# Substitutions in an antibody Fv against a DUF1905 domain-containing protein

A glutamate on an exposed strand marked the site studied here, on a DUF1905 domain-containing protein from Bacillota. The binder was an antibody Fv, with heavy-chain (HC) and light-chain (LC) residues numbered sequentially along each chain. All structures were computed, and every binding outcome was a prediction rather than a measurement.

Target sequence: MRINMSKEFNAVLQKLEGKMEWIVFYIPFSIEEEYRTRSRFNVQAIIDGHPFSGTLLPSKNGHYMVYNKKIKSICKKEIGDSIHVVLKPDVQERVLDIPNYILEKIRSNPIANSRFNELPYYIKREEINKIEESKKEETKIRRLEKLIQRLTNNI

Starting Fv: VH: QVQLVQSEAEVKKPGSSVKVSCKASGGTFNYAILSWVRQAPGQGLEWMGGIGTLTGDTNYAQKFQGRVTITADKSTSTAYMELSSLRSEDTAVYYCARETSGRPKRKGIALEYWGQGTLVTVSS VL: DIQMTQSPSSLSASVGDRVTITCRASQSISFYLNWYQQKPGKAPKLLIYAASRLQSGVPSRFSGSGSGTDFTLTISSLQPEDFATYYCQQAPYTGWTFGQGTKVEIK

Folding the sequences together gives this model.
Amino acid sequence: MRINMSKEFNAVLQKLEGKMEWIVFYIPFSIEEEYRTRSRFNVQAIIDGHPFSGTLLPSKNGHYMVYNKKIKSICKKEIGDSIHVVLKPDVQERVLDIPNYILEKIRSNPIANSRFNELPYYIKREEINKIEESKKEETKIRRLEKLIQRLTNNI
Amino acid sequence: QVQLVQSEAEVKKPGSSVKVSCKASGGTFNYAILSWVRQAPGQGLEWMGGIGTLTGDTNYAQKFQGRVTITADKSTSTAYMELSSLRSEDTAVYYCARETSGRPKRKGIALEYWGQGTLVTVSS
Amino acid sequence: DIQMTQSPSSLSASVGDRVTITCRASQSISFYLNWYQQKPGKAPKLLIYAASRLQSGVPSRFSGSGSGTDFTLTISSLQPEDFATYYCQQAPYTGWTFGQGTKVEIK
Repeated sequence: MRINMSKEFNAVLQKLEGKMEWIVFYIPFSIEEEYRTRSRFNVQAIIDGHPFSGTLLPSKNGHYMVYNKKIKSICKKEIGDSIHVVLKPDVQERVLDIPNYILEKIRSNPIANSRFNELPYYIKREEINKIEESKKEETKIRRLEKLIQRLTNNI
Repeated sequence: QVQLVQSEAEVKKPGSSVKVSCKASGGTFNYAILSWVRQAPGQGLEWMGGIGTLTGDTNYAQKFQGRVTITADKSTSTAYMELSSLRSEDTAVYYCARETSGRPKRKGIALEYWGQGTLVTVSS
Repeated sequence: DIQMTQSPSSLSASVGDRVTITCRASQSISFYLNWYQQKPGKAPKLLIYAASRLQSGVPSRFSGSGSGTDFTLTISSLQPEDFATYYCQQAPYTGWTFGQGTKVEIK
């Protein structure tokens, strides 16, 4: 489980309901639960053994990926056909601007540092934003201390 | 033609673990999703979880989370399901089954190929 | 999770009868529903996939219909080899779930 960053599943190509004429496939698990985001999410996808870059888009029926002309030209599948999919988050490096006082506090606790670095980029950003939302320095420090406690609590 | 051959029936004591194997032959083991489905005596089919044979990625039914471990060995084309902390209500026939997808072109997704089943009896 | 409810739980019918089994999903699953047949002591056998498509080797007296939440398996003229338990199953959305089964018995 620790090293398994990818998700492997079968999906069915279907027409996106609405005014668009897109062919899509839905992701058969919750992106919010797995990657803690409700918004669009960049991925690397291996479809029928062929690699592609793509974006998961949110909808009321879950996240989906567009099966575009490039993918169709290579995989040659049509609406209703099944595809084999391996997804993983796009590995493009994202620079997270962490204030030094937060970074130093996290790094001073080896357990917290390890667990924080294992968090997805968007979760790291959300935790930093929660701390930085306050105007009061005392509140920022208290929230940072609570973050450290959460990161070290589940032994 | 794909065939799934499972290990022999087992009798286990409560509190122990069982590991059932499922060897696939005929066809490609890669790009497959293998599922485990159980059926208690006189009861319906219950999906337990599945594994992607390319990466080893697993997905488990919530009821079995924490007790079931599914693995695959690509070199032997064999999947395994291990169920721990056995109780008498775990007495069932355990099936492995393979999803249809990817190759050849196939409409929908279904459990097309099934193993013969492995009876696991848990008795005190 | 999506719940699948079959109706009836069991039925008795004569050879030659038309048999109808229904399956209802707790939320829309489009047409991604499968039907399986299971005889005593045997593994399940795929009959219908994608709501209405016959699996290779399945006799044409079997048919499936429906989309969204309501689905039907029909046996147009019941044969002695058709008495078995039938299961519906949703795929590929979240989780794999089977209906509780419908046992078809010969009178």

In the starting model, the glutamate, target E8, was hydrogen-bonded by HC T53, L54, T55 and D57 of CDR-H2. CDR-H3 met target N10–V12 and I79–S82, while the LC lay against target V12, Q14 and Y26. Each mutant was compared with the parent sequence, the best design at that point.

## HC G52R

The HC G52R mutant was predicted to be a far weaker binder than the parent sequence and was dropped. HC G52 had only grazed target E8, but it adjoined the CDR-H2 residues holding that glutamate. With arginine, no reliable complex was obtained. The position probably lacked room for a side chain, even one complementary in charge to target E8.

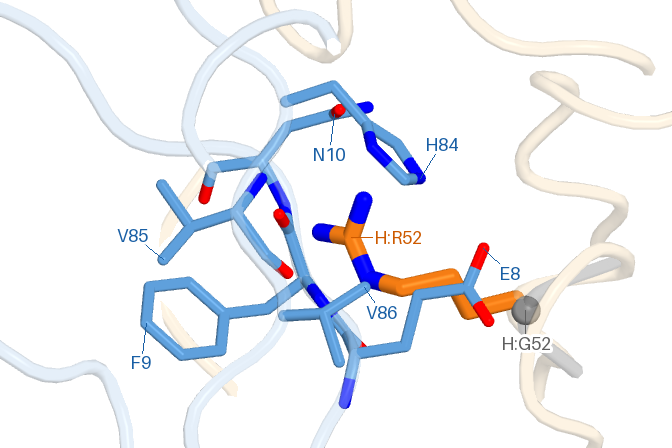
HC G52R overlaid on the earlier pose near target E8, F9 and H84, with the old side chain in gray, the new in orange and target residues in blue. Here and below, any dashes link polar atoms that lie close in one sampled model; some don't hold up in repeat predictions, and the text doesn't count them.

## LC I29V, Y32L and P92F

The predicted effect of LC I29V, Y32L and P92F was improved binding, and this mutant became the parent sequence. LC position 29 made no lasting target contact with either side chain. In CDR-L1, L32 kept the tyrosine's contact with target V12 but not with target Q14. In CDR-L3, P92 had touched target V12, whereas F92 lay against target Y26, a plausible aromatic pairing.

Nearby, LC S30 gained a hydrogen bond to target Q14 and LC F31 settled against target V12 and Q14, while LC Y93 released target Q14 and Y26. No single substitution could be credited.

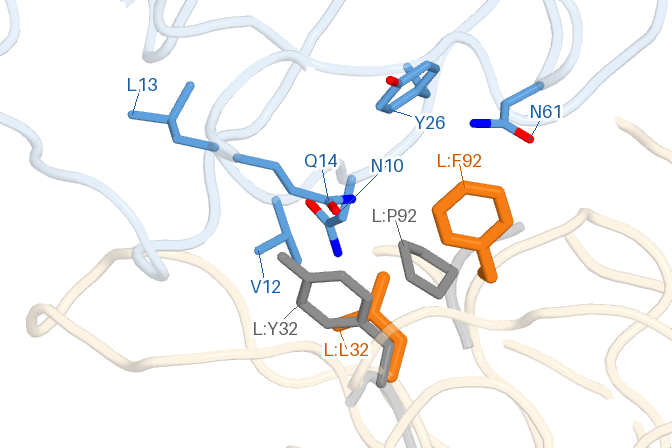
LC Y32L and P92F beside target V12, Q14, Y26 and N61.

## HC Y31W, HC G52A and LC F92L

Combining HC Y31W, HC G52A and LC F92L was classed as strongly affinity-reducing in the prediction, and the parent sequence was kept. HC Y31 had rested against target H84, HC G52 beside target E8, and LC F92 against target Y26. The mutant gave no dependable pose. Crowding at HC position 52 was again a possible cause, but could not be separated from the two aromatic replacements.

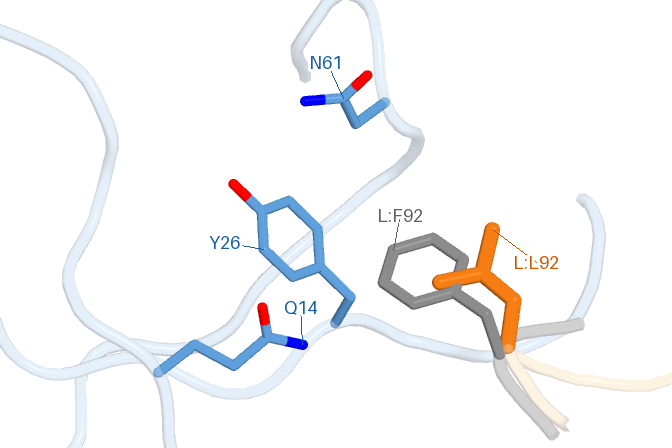
LC F92L overlaid on the earlier pose, with target Q14, Y26 and N61.

## HC D57S

The binding outlook computed for HC D57S was negative, so it was not adopted. In CDR-H2, the aspartate had formed a salt bridge with target K7 and a hydrogen bond to the target E8 backbone. Serine kept that hydrogen bond, added one to the target S6 backbone and touched target K7 and E8, while LC T94 gained contact with target P28. In this background, those additions apparently did not offset the lost charge pair.

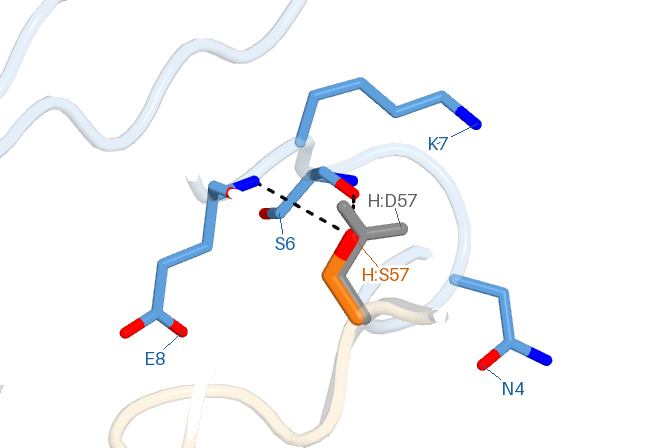
HC D57S beside target S6, K7 and E8.

## LC T94F

Introducing LC T94F improved predicted binding, and the substitution was carried forward. In CDR-L3, the threonine had hydrogen-bonded to the backbone of target P28. Phenylalanine preserved the backbone-to-backbone bond and laid its ring against target F9, P28 and F29. LC Y93 also gained contact with target P28 and F29, and HC N59 formed a hydrogen bond to target K7. The gain probably came from covering a nonpolar patch that suited an aromatic ring better than a small polar side chain.

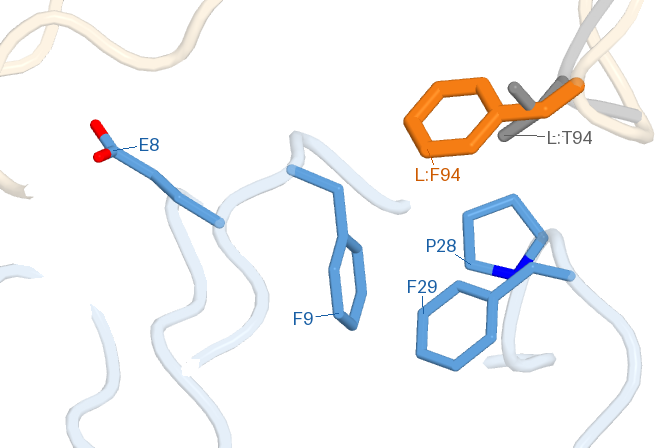
LC T94F beside target F9, P28 and F29.

## HC Y31I, HC D57S and LC Y93F

The mutant carrying HC Y31I, HC D57S and LC Y93F was predicted to bind about as well as the parent sequence, which was retained. HC I31 scarcely reached target H84. HC S57 gave up the salt bridges that aspartate now made with target R2 and K7, but hydrogen-bonded to the backbone of target S6 and E8. LC F93 stayed against target P28 and F29, trading a hydrogen bond to the target S30 backbone for simple contact. HC T53 also lost its bond to target E8. The contacts did not explain why these losses cost so little.

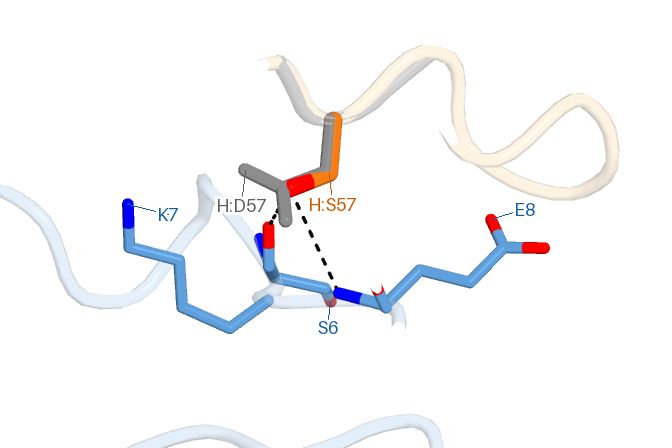
HC D57S near target S6, K7 and E8, with the earlier binder overlaid on the new pose.

## HC R106K, HC G108D and LC F92D

HC R106K, HC G108D and LC F92D together sharply reduced predicted binding and were discarded. In CDR-H3, R106 and G108 had paired backbone to backbone with target S82 and G80, respectively, and LC F92 had covered target Y26. No trustworthy complex emerged. Aspartate may have disturbed the close backbone approach at HC position 108, or been a poor partner for the target tyrosine at LC position 92, but neither effect was isolated.

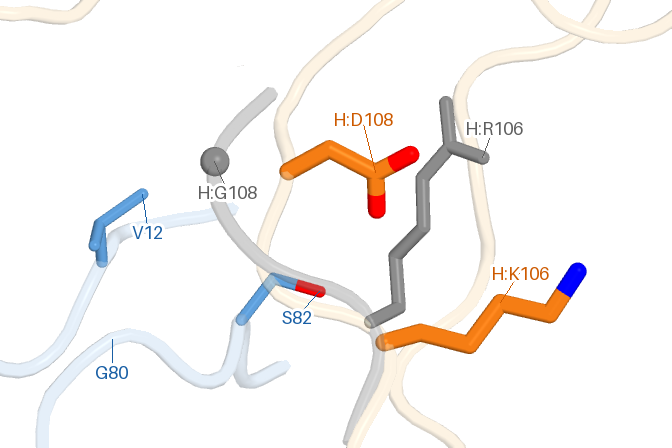
HC R106K and G108D near target V12, G80 and S82.

## LC Y93F

LC Y93F alone was classed as affinity-neutral in the prediction, leaving the parent sequence unchanged. Removing the hydroxyl eliminated the hydrogen bond to the target S30 backbone, but the ring still met target P28 and F29 and also touched target S30. The ring therefore appeared to matter more than its hydroxyl.

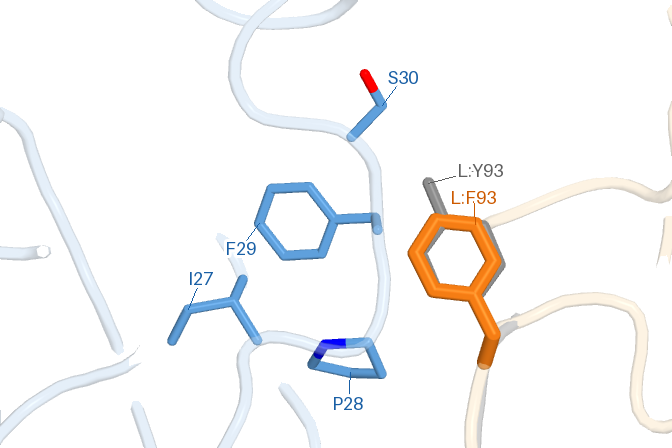
LC Y93F beside target P28, F29 and S30.

## HC K107R, LC Y93G and LC F94Y

For HC K107R with LC Y93G and F94Y, the predicted outlook was strongly negative, and none was kept. HC K107 had formed a salt bridge with target D81 and a hydrogen bond to the target I79 backbone, whereas arginine retained only contact with target G80. LC G93 just brushed target P28, and LC Y94 held target P28 and F29 but lost target F9.

Elsewhere, HC Y31 gained contact with target G49, but the HC D57 salt bridge and HC N59 hydrogen bond to target K7 disappeared, as did the LC S30 bond to target Q14. Replacing a ring with flexible glycine may have loosened CDR-L3, although this mutant alone could not establish that.

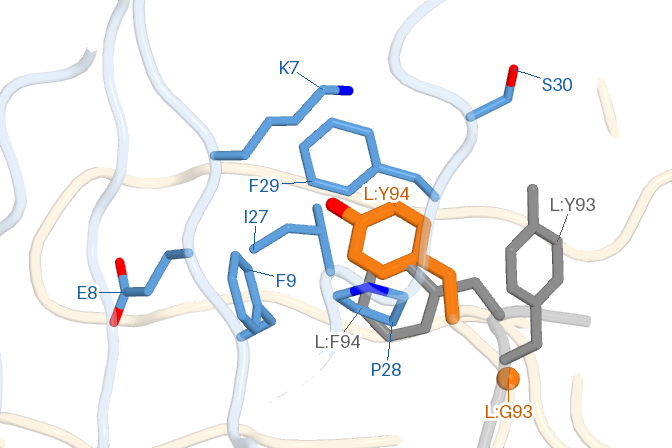
LC F94Y and Y93G near target F9, P28, F29 and S30.

## HC D57S, LC Y93F and LC G95P

HC D57S with LC Y93F and G95P was an improvement for predicted binding, and all three entered the parent sequence. HC S57 lost the salt bridges to target R2 and K7 but stayed against target K7 and E8, keeping the hydrogen bond to the latter's backbone. LC F93 covered target P28, F29 and S30. Neither glycine nor proline at LC position 95 made a persistent target contact.

Since the other two substitutions had not helped earlier, proline may have contributed by stiffening CDR-L3 next to its aromatic residues. It was not tested alone, and the contacts did not account for the gain.

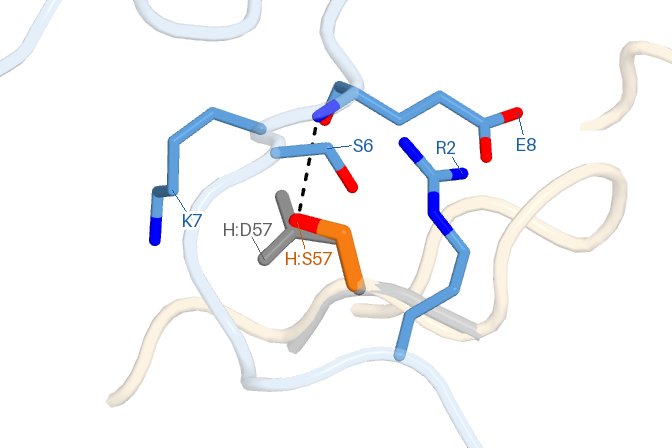
HC D57S near target R2, S6, K7 and E8.

## HC K107R, LC F93Y and LC F94Y

The HC K107R, LC F93Y and LC F94Y mutant was a predicted equivalent of the parent sequence and did not replace it. Here HC R107 preserved both the salt bridge to target D81 and the hydrogen bond to target I79. LC Y93 regained the bond to the target S30 backbone, while LC Y94 kept target P28 but lost target F9 and F29. Tolerance of HC R107 and LC Y94 pointed to LC Y93G as the likelier cause of the earlier large loss, though the backgrounds differed.

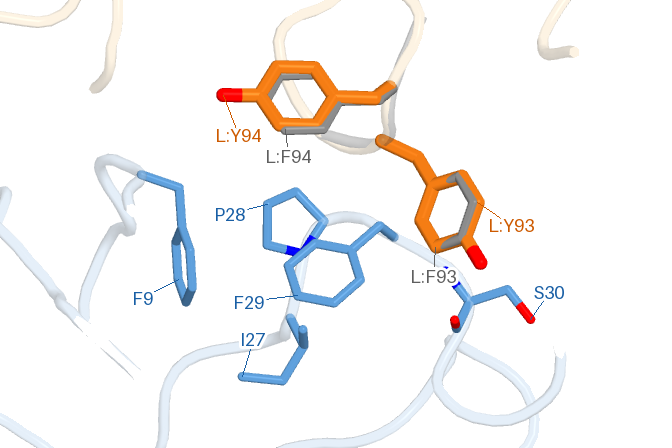
LC F93Y and F94Y near target F9, P28, F29 and S30.

## HC G52A

HC G52A alone greatly reduced predicted binding and was rejected. The glycine had made only marginal contact with target E8, yet adding a methyl group left no credible pose. As with arginine, the result suggested that CDR-H2 needed glycine's small size or backbone freedom. This substitution might also have sufficed to explain the earlier triple mutant containing it.

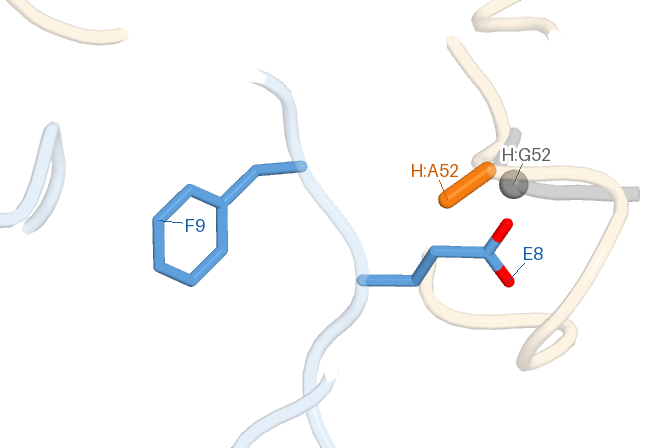
HC G52A overlaid on the earlier pose, with target E8 and F9.

## HC N59P, HC I109D and LC F93M

The prediction classed HC N59P, HC I109D and LC F93M together as strongly affinity-reducing, and the parent sequence stood. HC N59 had hydrogen-bonded to target K7, HC I109 had covered target N10, A11 and V12, and LC F93 had met target P28–S30. The mutant was modelled in a different pose, where HC P59 had no stable contact, HC D109 formed a salt bridge with target R107, and LC M93 skimmed target N113 and S114. Placing a charge against the largely nonpolar target A11–V12 surface may have displaced the Fv, but the other substitutions could have contributed.

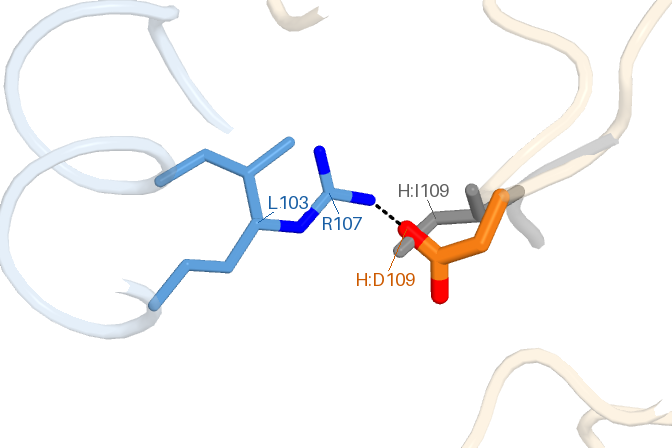
HC I109D near target L103 and R107, with the earlier binder overlaid on the new pose.

## HC K107R

The computed binding outlook for HC K107R alone was neutral, and lysine was retained. Arginine kept the contact with target G80 and the salt bridge to target D81, but lost the hydrogen bond to the target I79 backbone. Either basic side chain appeared able to serve this acidic residue.

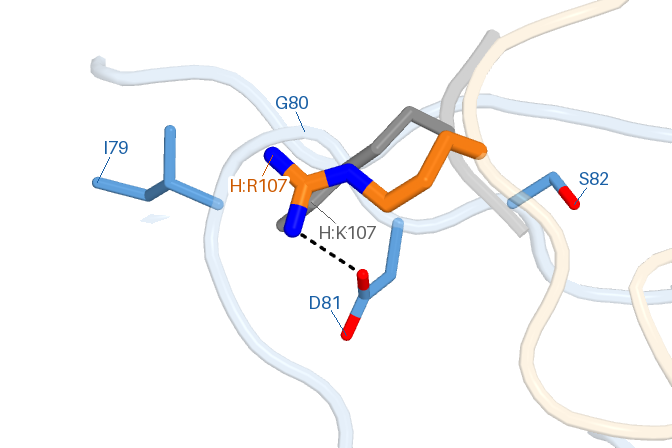
HC K107R beside target I79, G80 and D81.

## The best design and the preferences of the site

The best design carried HC D57S and LC I29V, Y32L, P92F, Y93F, T94F and G95P. It was predicted to bind far better than the starting Fv, with a confidently modelled interface.

Final Fv: VH: QVQLVQSEAEVKKPGSSVKVSCKASGGTFNYAILSWVRQAPGQGLEWMGGIGTLTGSTNYAQKFQGRVTITADKSTSTAYMELSSLRSEDTAVYYCARETSGRPKRKGIALEYWGQGTLVTVSS VL: DIQMTQSPSSLSASVGDRVTITCRASQSVSFLLNWYQQKPGKAPKLLIYAASRLQSGVPSRFSGSGSGTDFTLTISSLQPEDFATYYCQQAFFFPWTFGQGTKVEIK

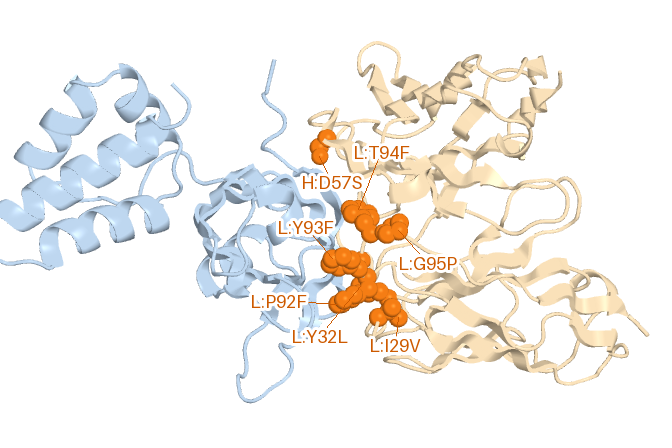
The final complex, with the target in pale blue, the binder in pale orange and side chains differing from the start as orange spheres.

The predictions favored an aromatic CDR-L3, with LC F92 against target Y26 and rings at LC positions 93 and 94 over the patch around target P28 and F29. LC T94F, which also reached target F9, was the only substitution shown to help on its own, and tyrosine was tolerated at both 93 and 94. LC P95 accompanied a further gain, while LC S30, F31 and L32 covered target Q14 and V12.

On the HC, the favored models kept G52, hydrogen bonds from positions 53–57 to target E8, and polar N59 and E99 facing target K7 and N10. They also kept backbone pairing by HC R106 and G108, a basic residue at HC position 107 for target D81, and nonpolar HC I109 over target A11 and V12. The preference at HC position 57 depended on context, since serine was unfavorable alone but present in the best design.

The predictions most clearly disfavored adding a side chain at HC position 52. On the less direct evidence of combined mutants, they also argued against aspartate at HC positions 108 and 109 or LC position 92, and against removing the ring at LC position 93.